The target was a tetratricopeptide repeat-containing protein from an unclassified Streptomyces, possibly a single domain of it, and the starting design was a 92-residue minibinder.

Target sequence: MRPALATGTGTGTGTDPIVLFRTAGALRRLGRYDEGLSAIDRAIDCLPPGDISVHADLVRERSLLCAALGLHQHRAPTRASSGVPS

Starting design: SLLRARLQELIARYQVENGRLAKTPEQLALVAKVNEEQEPYYDPDAPLGAPLPPEKLLKVFRIVLKYADKGPKAEAKFKPEFDRIRAELEAQ

Predicted starting complex, target first:
């Protein structure tokens, strides 16, 4: 069993709110909304309380991702059970 | 300025609250519409939490005012404060 170490992965992107925010925005532009949502949620989790302007930037990006995910599914459902060509 | 800082903070609180409370597809679509209208005024390269330049802040404020009484819980808590800031800006 491996000990619970700080991650020595070397990428460092997993906890940096700036990088996670930029990553979420890029994923949104690529249409990868669920990955973007995961990245922005992580950015919010890593952010200390008290920075309302930073929090708002993250929440604004999150709301764009959530809406794109919901609006994308609502307008053009991709569920396999639908399967209807359009 | 103090008015700019107050406005920036109030808009930030409004954005956080609306984003947190939107749950239905219609609420998500409304919040998305509000945020999509604001997006051209936010610099994607700016540091996180950076204040908007004054002209951009006023553009964002006009958008927020347009929707302040329509979101998940925007109406009673934010509208009076936004109206006070609007009145102060118009008095200049």
């Amino acid at each position: 069993m491996r000990p619970a170490l700080a991650t020595g992965t070397g990428t460092g992107t997993g906890t940096d709110p700036i990088v996670l925010f930029r990553t979420a925005g890029a994923l949104r532009r690529l249409g990868r909304y669920d990955e973007g949502l995961s990245a922005i949620d992580r950015a919010i989790d890593c952010l200390p309380p008290g920075d309302i302007s930073v929090h708002a930037d993250l929440v604004r990006e999150r709301s764009l991702l959530c809406a794109a995910l919901g609006l994308h599914q609502h307008r053009a459902p991709t569920r396999a059970s639908s399967g209807v060509p359009s | 300025s103090l008015l700019r800082a107050r406005l920036q903070e109030l808009i930030a609180r409004y954005q956080v609250e609306n984003g947190r409370l939107a749950k239905t597809p219609e609420q998500l679509a409304l919040v998305a519409k509000v945020n999509e209208e604001q997006e051209p005024y936010y610099d994607p390269d700016a540091p996180l939490g950076a204040p908007l330049p004054p002209e951009k802040l006023l553009k964002v404020f006009r958008i927020v005012l347009k929707y302040a009484d329509k979101g998940p819980k925007a109406e009673a808590k934010f509208k009076p404060e936004f109206d006070r800031i609007r009145a102060e800006l118009e008095a200049q």

All structures and effects described here were computed, and none was confirmed by experiment.

On binder helix 1, A12 and R13 lay against target I52, Q15 against target R60, and V16 against target H55 and A56. On helix 2, A29 met target L71, N35 packed against target R60 and L64 while hydrogen-bonding to S63, and E39 formed a salt bridge with target R28. In the following loop, Y42 rested on target R60, and L48 on target I18, F21, V54 and L58. The loop's backbone hydrogen-bonded to target R22 through P44, D45 and A46, and to target D57 through G49.

Each design was made from and compared with the reference, the best design up to that point. Substitutions always refer to the binder.

## Design 1

L28P+E39K sharply lowered predicted affinity. No reliable pose emerged. E39 had paired with target R28, which lysine would probably repel. L28 had only grazed target C66 and A67, but proline could have distorted helix 2, so either substitution may have been responsible.

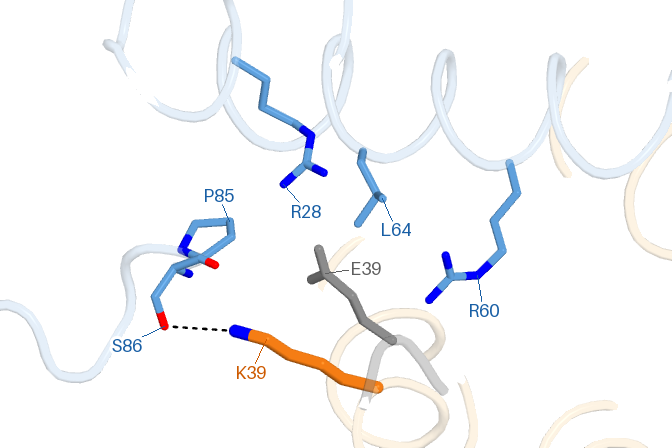
E39K near target R28, R60 and L64, with the old side chain in gray, the new one in orange and target residues in blue. In every panel, a dashed line is a polar contact in that particular model; only those that persist from model to model count as bonds in the text.

## Design 2

With Q38A+Y42E, the modelled interface deteriorated severely. The binder could not be placed with confidence. Q38 on helix 2 had brushed target R60, while Y42 had packed against it. Glutamate offered a complementary charge, but perhaps could not replace an aromatic ring lying along the arginine.

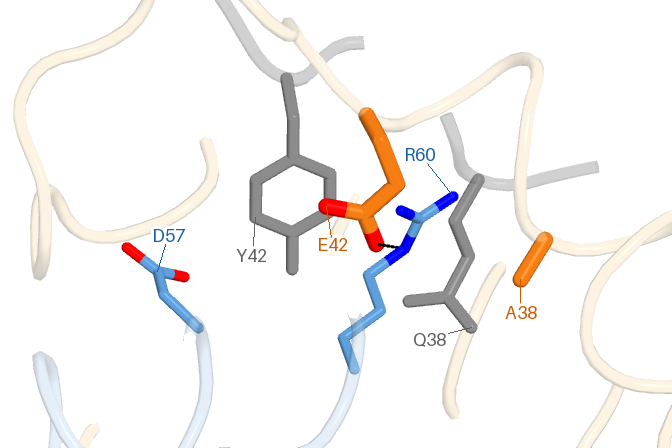
Y42E and Q38A with target D57 and R60.

## Design 3

R13I+A32V was expected to hurt binding greatly. Its pose was uncertain. R13 had lain against target I52, and A32 had just reached target L64 and A67. Both new side chains branch close to the backbone, which may have suited these helical positions poorly.

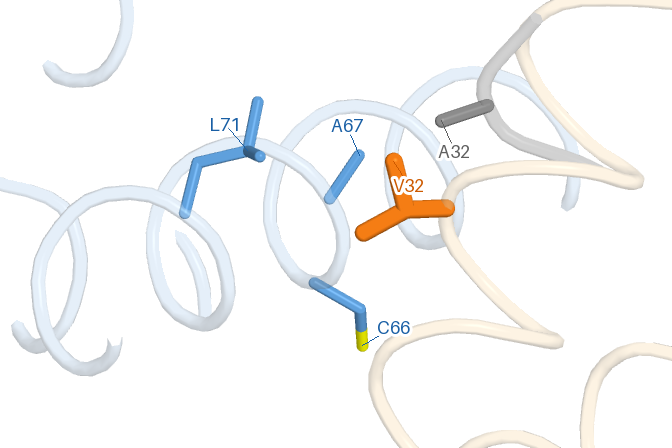
A32V beside target C66, A67 and L71.

## Design 4

Predicted affinity rose with Q38M+E75L, which became the reference. M38 gave up the glutamine's marginal contact with target R60, and position 75 on helix 4 had no persistent target contact before or after. The contacts did not explain the gain.

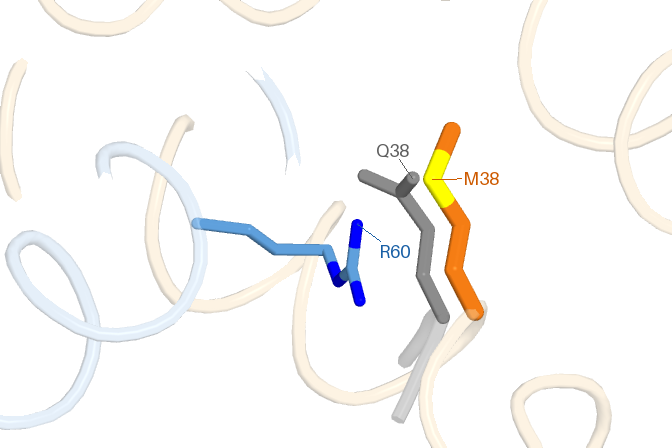
Q38M near target R60.

## Design 5

Y42Q+P44D caused a large fall in predicted affinity. Q42 still lay against target R60 and added a hydrogen bond to it. D44 formed a salt bridge with target R29, whereas P44 had skimmed target R22. These polar gains may have been outweighed by losing the aromatic ring or the proline's restraint on the loop.

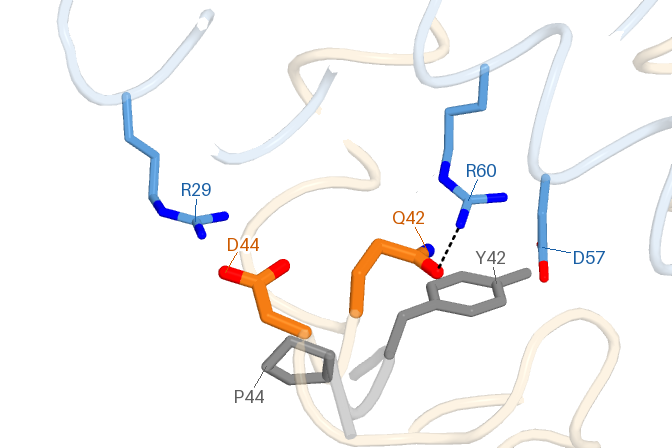
Y42Q and P44D with target R29, D57 and R60.

## Design 6

The modelled interface deteriorated with Y42L+G49Q. L42 stayed against target R60, and Q49 met target V54 and hydrogen-bonded to D57, as the glycine backbone had. The pose shifted, however. Binder P47 gained packing on target F21 and D57, while L48 lost it on target F21, V54 and D57 and gained a backbone hydrogen bond to S53. Dislodging this leucine was a plausible cost.

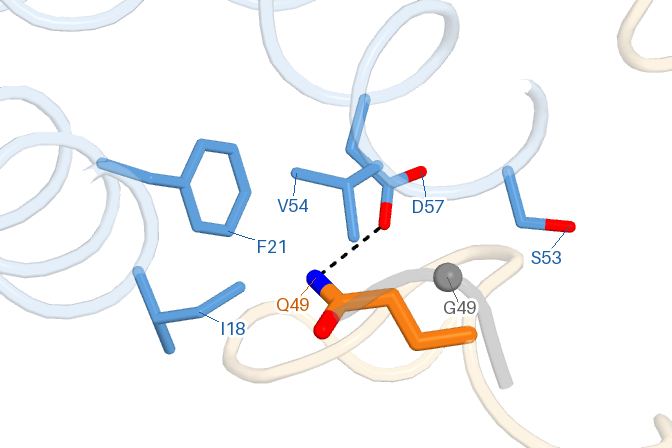
G49Q among target I18, F21, S53, V54 and D57.

## Design 7

G19S+V31S raised predicted affinity and was carried forward. On helix 1, S19 packed against target V59, which glycine had scarcely reached. On helix 2, position 31 remained at the fringe of target S63. The pose also shifted. A small side chain at 19 may have filled a gap, although its effect was not isolated.

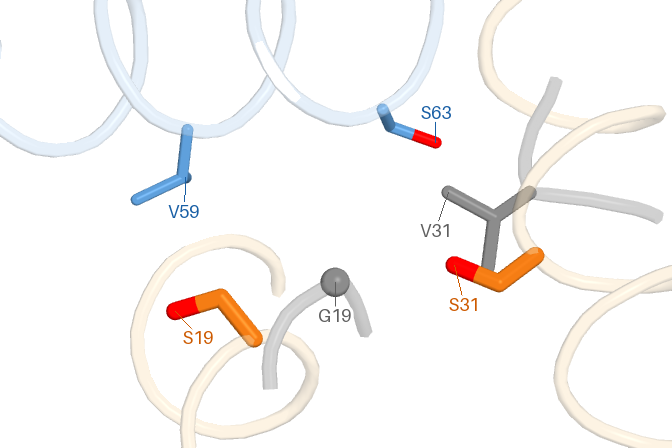
G19S and V31S with target V59 and S63.

## Design 8

L28I+A46E was expected to hurt binding. I28 lost the leucine's faint contact with target L71. In the loop, E46 only grazed target R22, as alanine had, and formed no salt bridge. Such small differences left the decline unexplained.

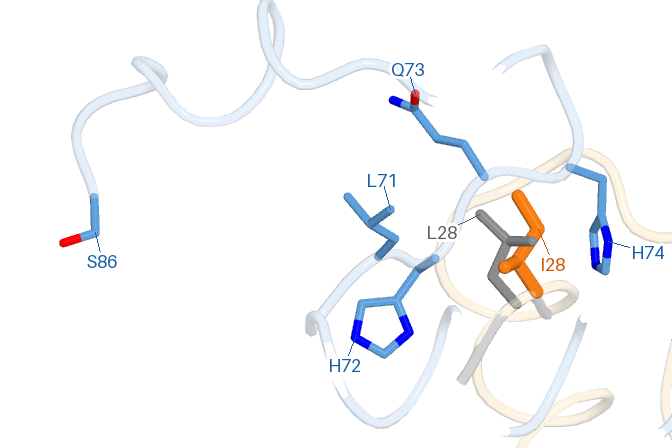
L28I near target L71, H72, Q73 and H74.

## Design 9

Predicted affinity fell steeply with N35D+E36Q+Y42L+L48D. No dependable pose was found. L48 had nestled among target I18, F21, V54, D57 and L58, a largely hydrophobic patch where aspartate would probably be unwelcome. The contacts of N35 with target R60, S63 and L64 and of Y42 with R60 were also at stake, whereas E36 had been peripheral.

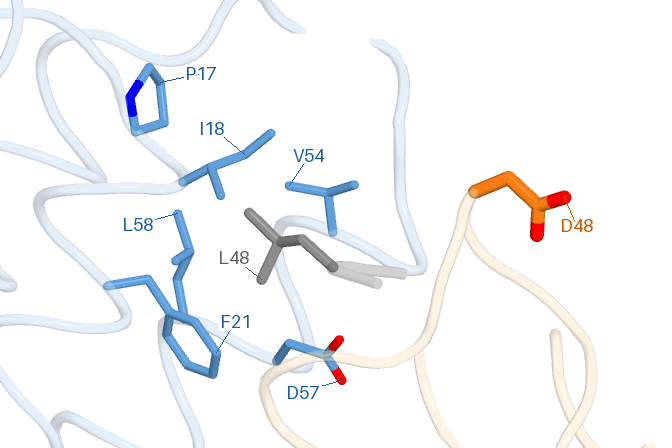
L48D laid onto the reference pose, among target I18, F21, V54, D57 and L58.

## Design 10

V16R+A22V made the modelled interface deteriorate markedly. R16 retained the valine's contacts with target I52 and H55 but lost A56, and the pose shifted. In the loop after helix 1, V22 lost a glancing contact with target P85. A long, charged side chain probably fitted the site of V16 poorly.

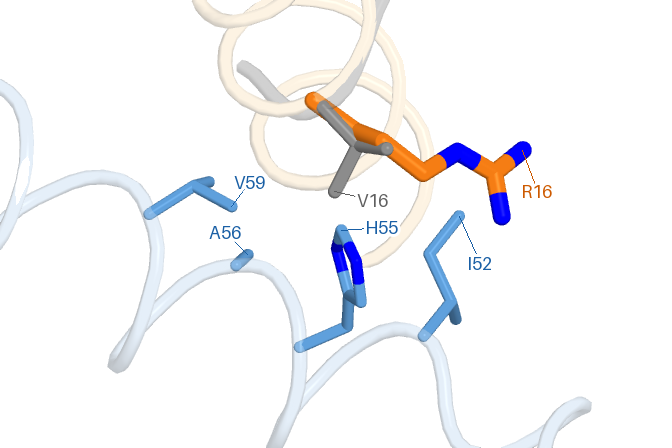
V16R with target I52, H55, A56 and V59.

## Design 11

E26D+A29V+E36L+Y42W lowered predicted affinity. Positions 26 and 29 on helix 2 had no lasting target contact in either design. L36 packed against target L64 more than glutamate had, W42 remained on target R60, and the P44 backbone gained a hydrogen bond to target R22. These contacts gave no evident reason for the loss.

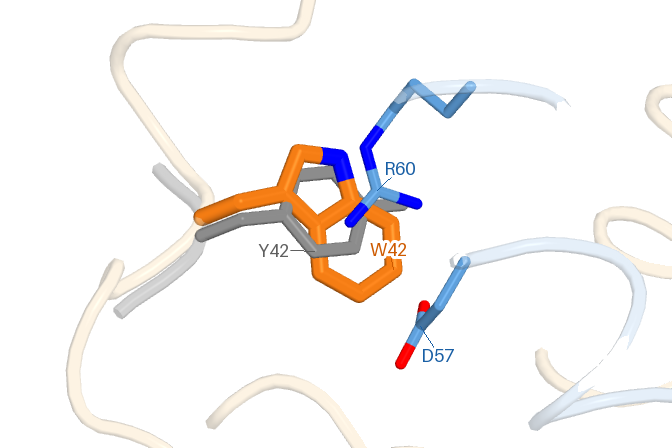
Y42W beside target D57 and R60.

## Design 12

A large drop in predicted affinity followed E36P+E39R. The binder's placement became uncertain. E39 had paired with target R28 and lain against L64, so charge reversal probably introduced repulsion, as in design 1. Again a proline accompanied it, replacing a residue that only skimmed target L64 and A67 but potentially disrupting helix 2.

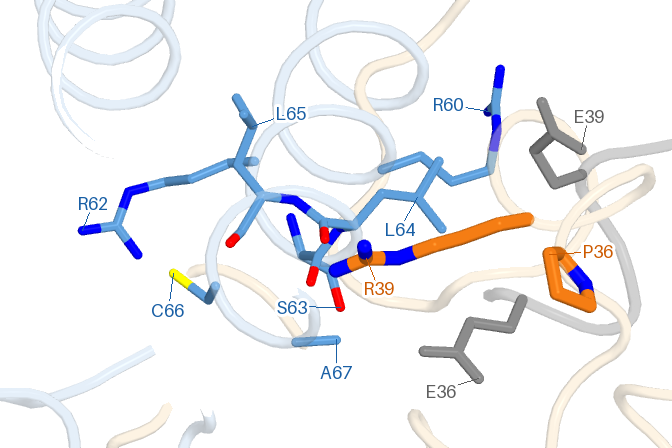
E39R and E36P laid onto the reference pose, near target R60, S63, L64 and A67.

## Design 13

E36K+L48R was expected to hurt binding severely. No convincing pose remained. Like aspartate earlier, arginine at 48 brought a charge to the patch around target I18, F21, V54 and L58, suggesting that neither sign suited it. K36 also reversed a charge at the edge of target L64 and A67 and may have contributed.

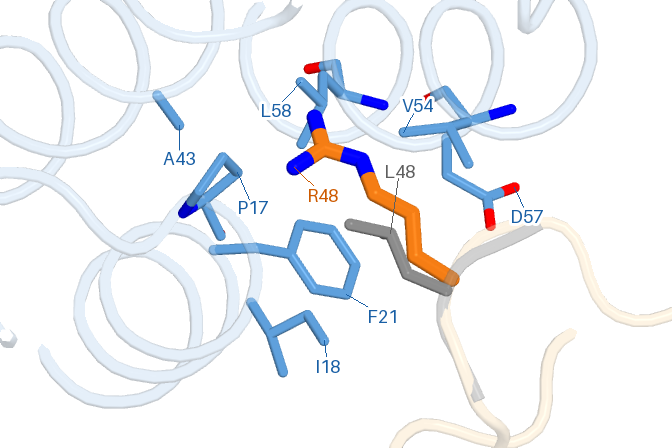
L48R laid onto the reference pose, among target I18, F21, V54, D57 and L58.

## Design 14

The modelled interface improved with Q8N+L28H+S31I+V34A, which became the reference. Position 8 on helix 1 and position 34 on helix 2 stayed clear of persistent target contact. H28 lost a faint contact with target L71, and I31 brushed target S63 as serine had. The benefit may have been indirect and could not be assigned to one substitution.

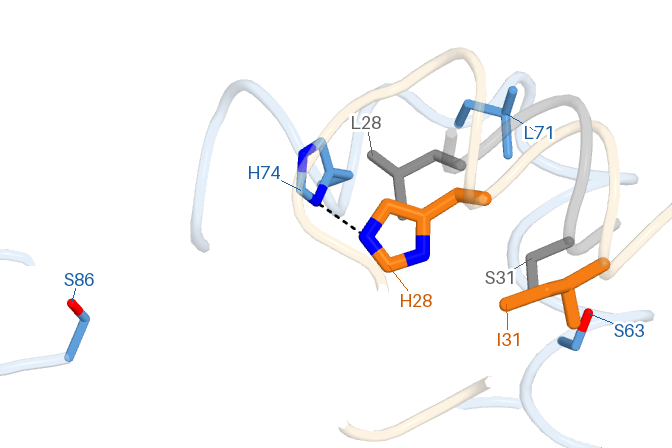
L28H and S31I with target S63, L71 and H74.

## Design 15

With A12M+N35Q, predicted affinity fell a long way. M12 lay against target S53 and A56 instead of I52. Q35 kept target R60 and L64 but lost the hydrogen bond to S63, perhaps because it was one carbon too long. Binder Q15 gained packing on target R60, while E36 lost it on target L64 and L48 on target L58. Either larger residue could have disturbed the fit.

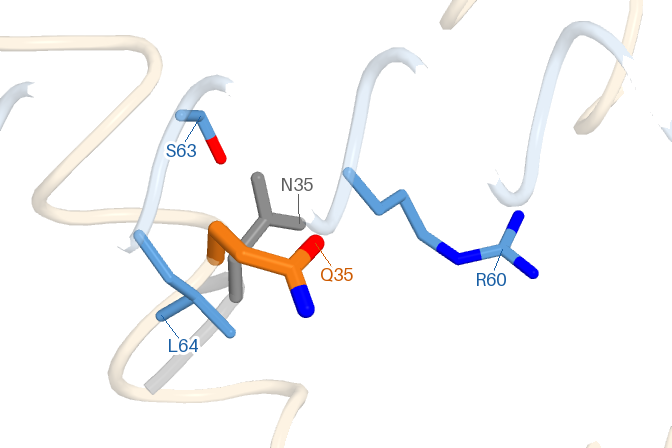
N35Q with target R60, S63 and L64.

## Design 16

S19A+D45N left predicted affinity essentially unchanged, and the reference was retained. A19 packed against target V59 as serine had, while N45 reduced a salt bridge with target R22 to a passing contact. Unless the effects cancelled, neither the hydroxyl nor this salt bridge mattered much.

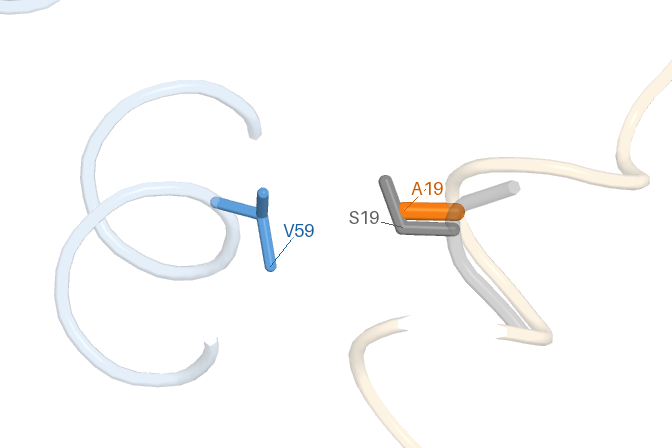
S19A beside target V59.

## Design 17

The modelled interface deteriorated greatly with A29V+E36D+E39L+L48R. The binder adopted a different pose. L39 lost the salt bridge with target R28 and merely grazed R60, and R48 kept only target I18 and V54 from the leucine's patch. D36 exchanged packing on target L64 for a salt bridge with R60, and V29 brushed target A67. The new contacts apparently could not offset the losses.

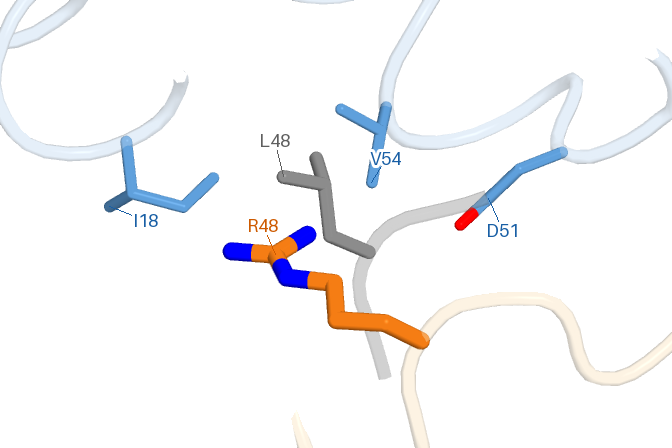
L48R with target I18, D51 and V54, with the old binder laid onto the new pose.

## What the predictions favored

Design 14 was the best overall, with a confidently modelled interface and a far higher predicted affinity than the start. It carried Q8N+G19S+L28H+V31I+V34A+Q38M+E75L.

Final design: SLLRARLNELIARYQVENSRLAKTPEQHALIAKANEEMEPYYDPDAPLGAPLPPEKLLKVFRIVLKYADKGPKALAKFKPEFDRIRAELEAQ

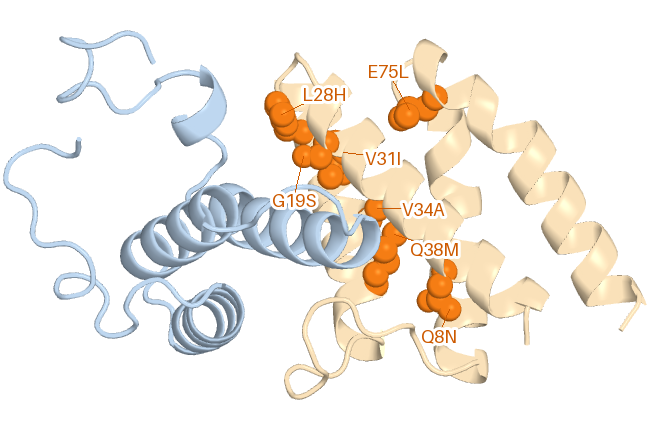
The final complex, with the target in pale blue, the binder in pale orange and side chains that differ from the start as orange spheres.

Because substitutions always came in groups, preferences at single positions remained inferences. The gains came from changes at the edge of the interface or away from it, with the central residues preserved.

In the binder loop, the predictions favored hydrophobic L48 against target I18, F21, V54 and L58, Y42 along target R60, and G49 with its backbone bonded to target D57. On helix 2, they favored acidic E39 opposite target R28 and the short amide of N35 at target S63, with E36 resting on target L64. On helix 1, they favored compact A12 and V16 against target I52, H55 and A56, the retention of R13 at target I52, and a small serine or alanine at 19 against target V59. The salt bridge from D45 to target R22 appeared dispensable.

The predictions disfavored designs with a charge at 48, a basic or hydrophobic residue at 39, any tested replacement of Y42, longer side chains at 12, 16 or 35, or proline within helix 2. New salt bridges or hydrogen bonds did not rescue designs that disturbed these central positions.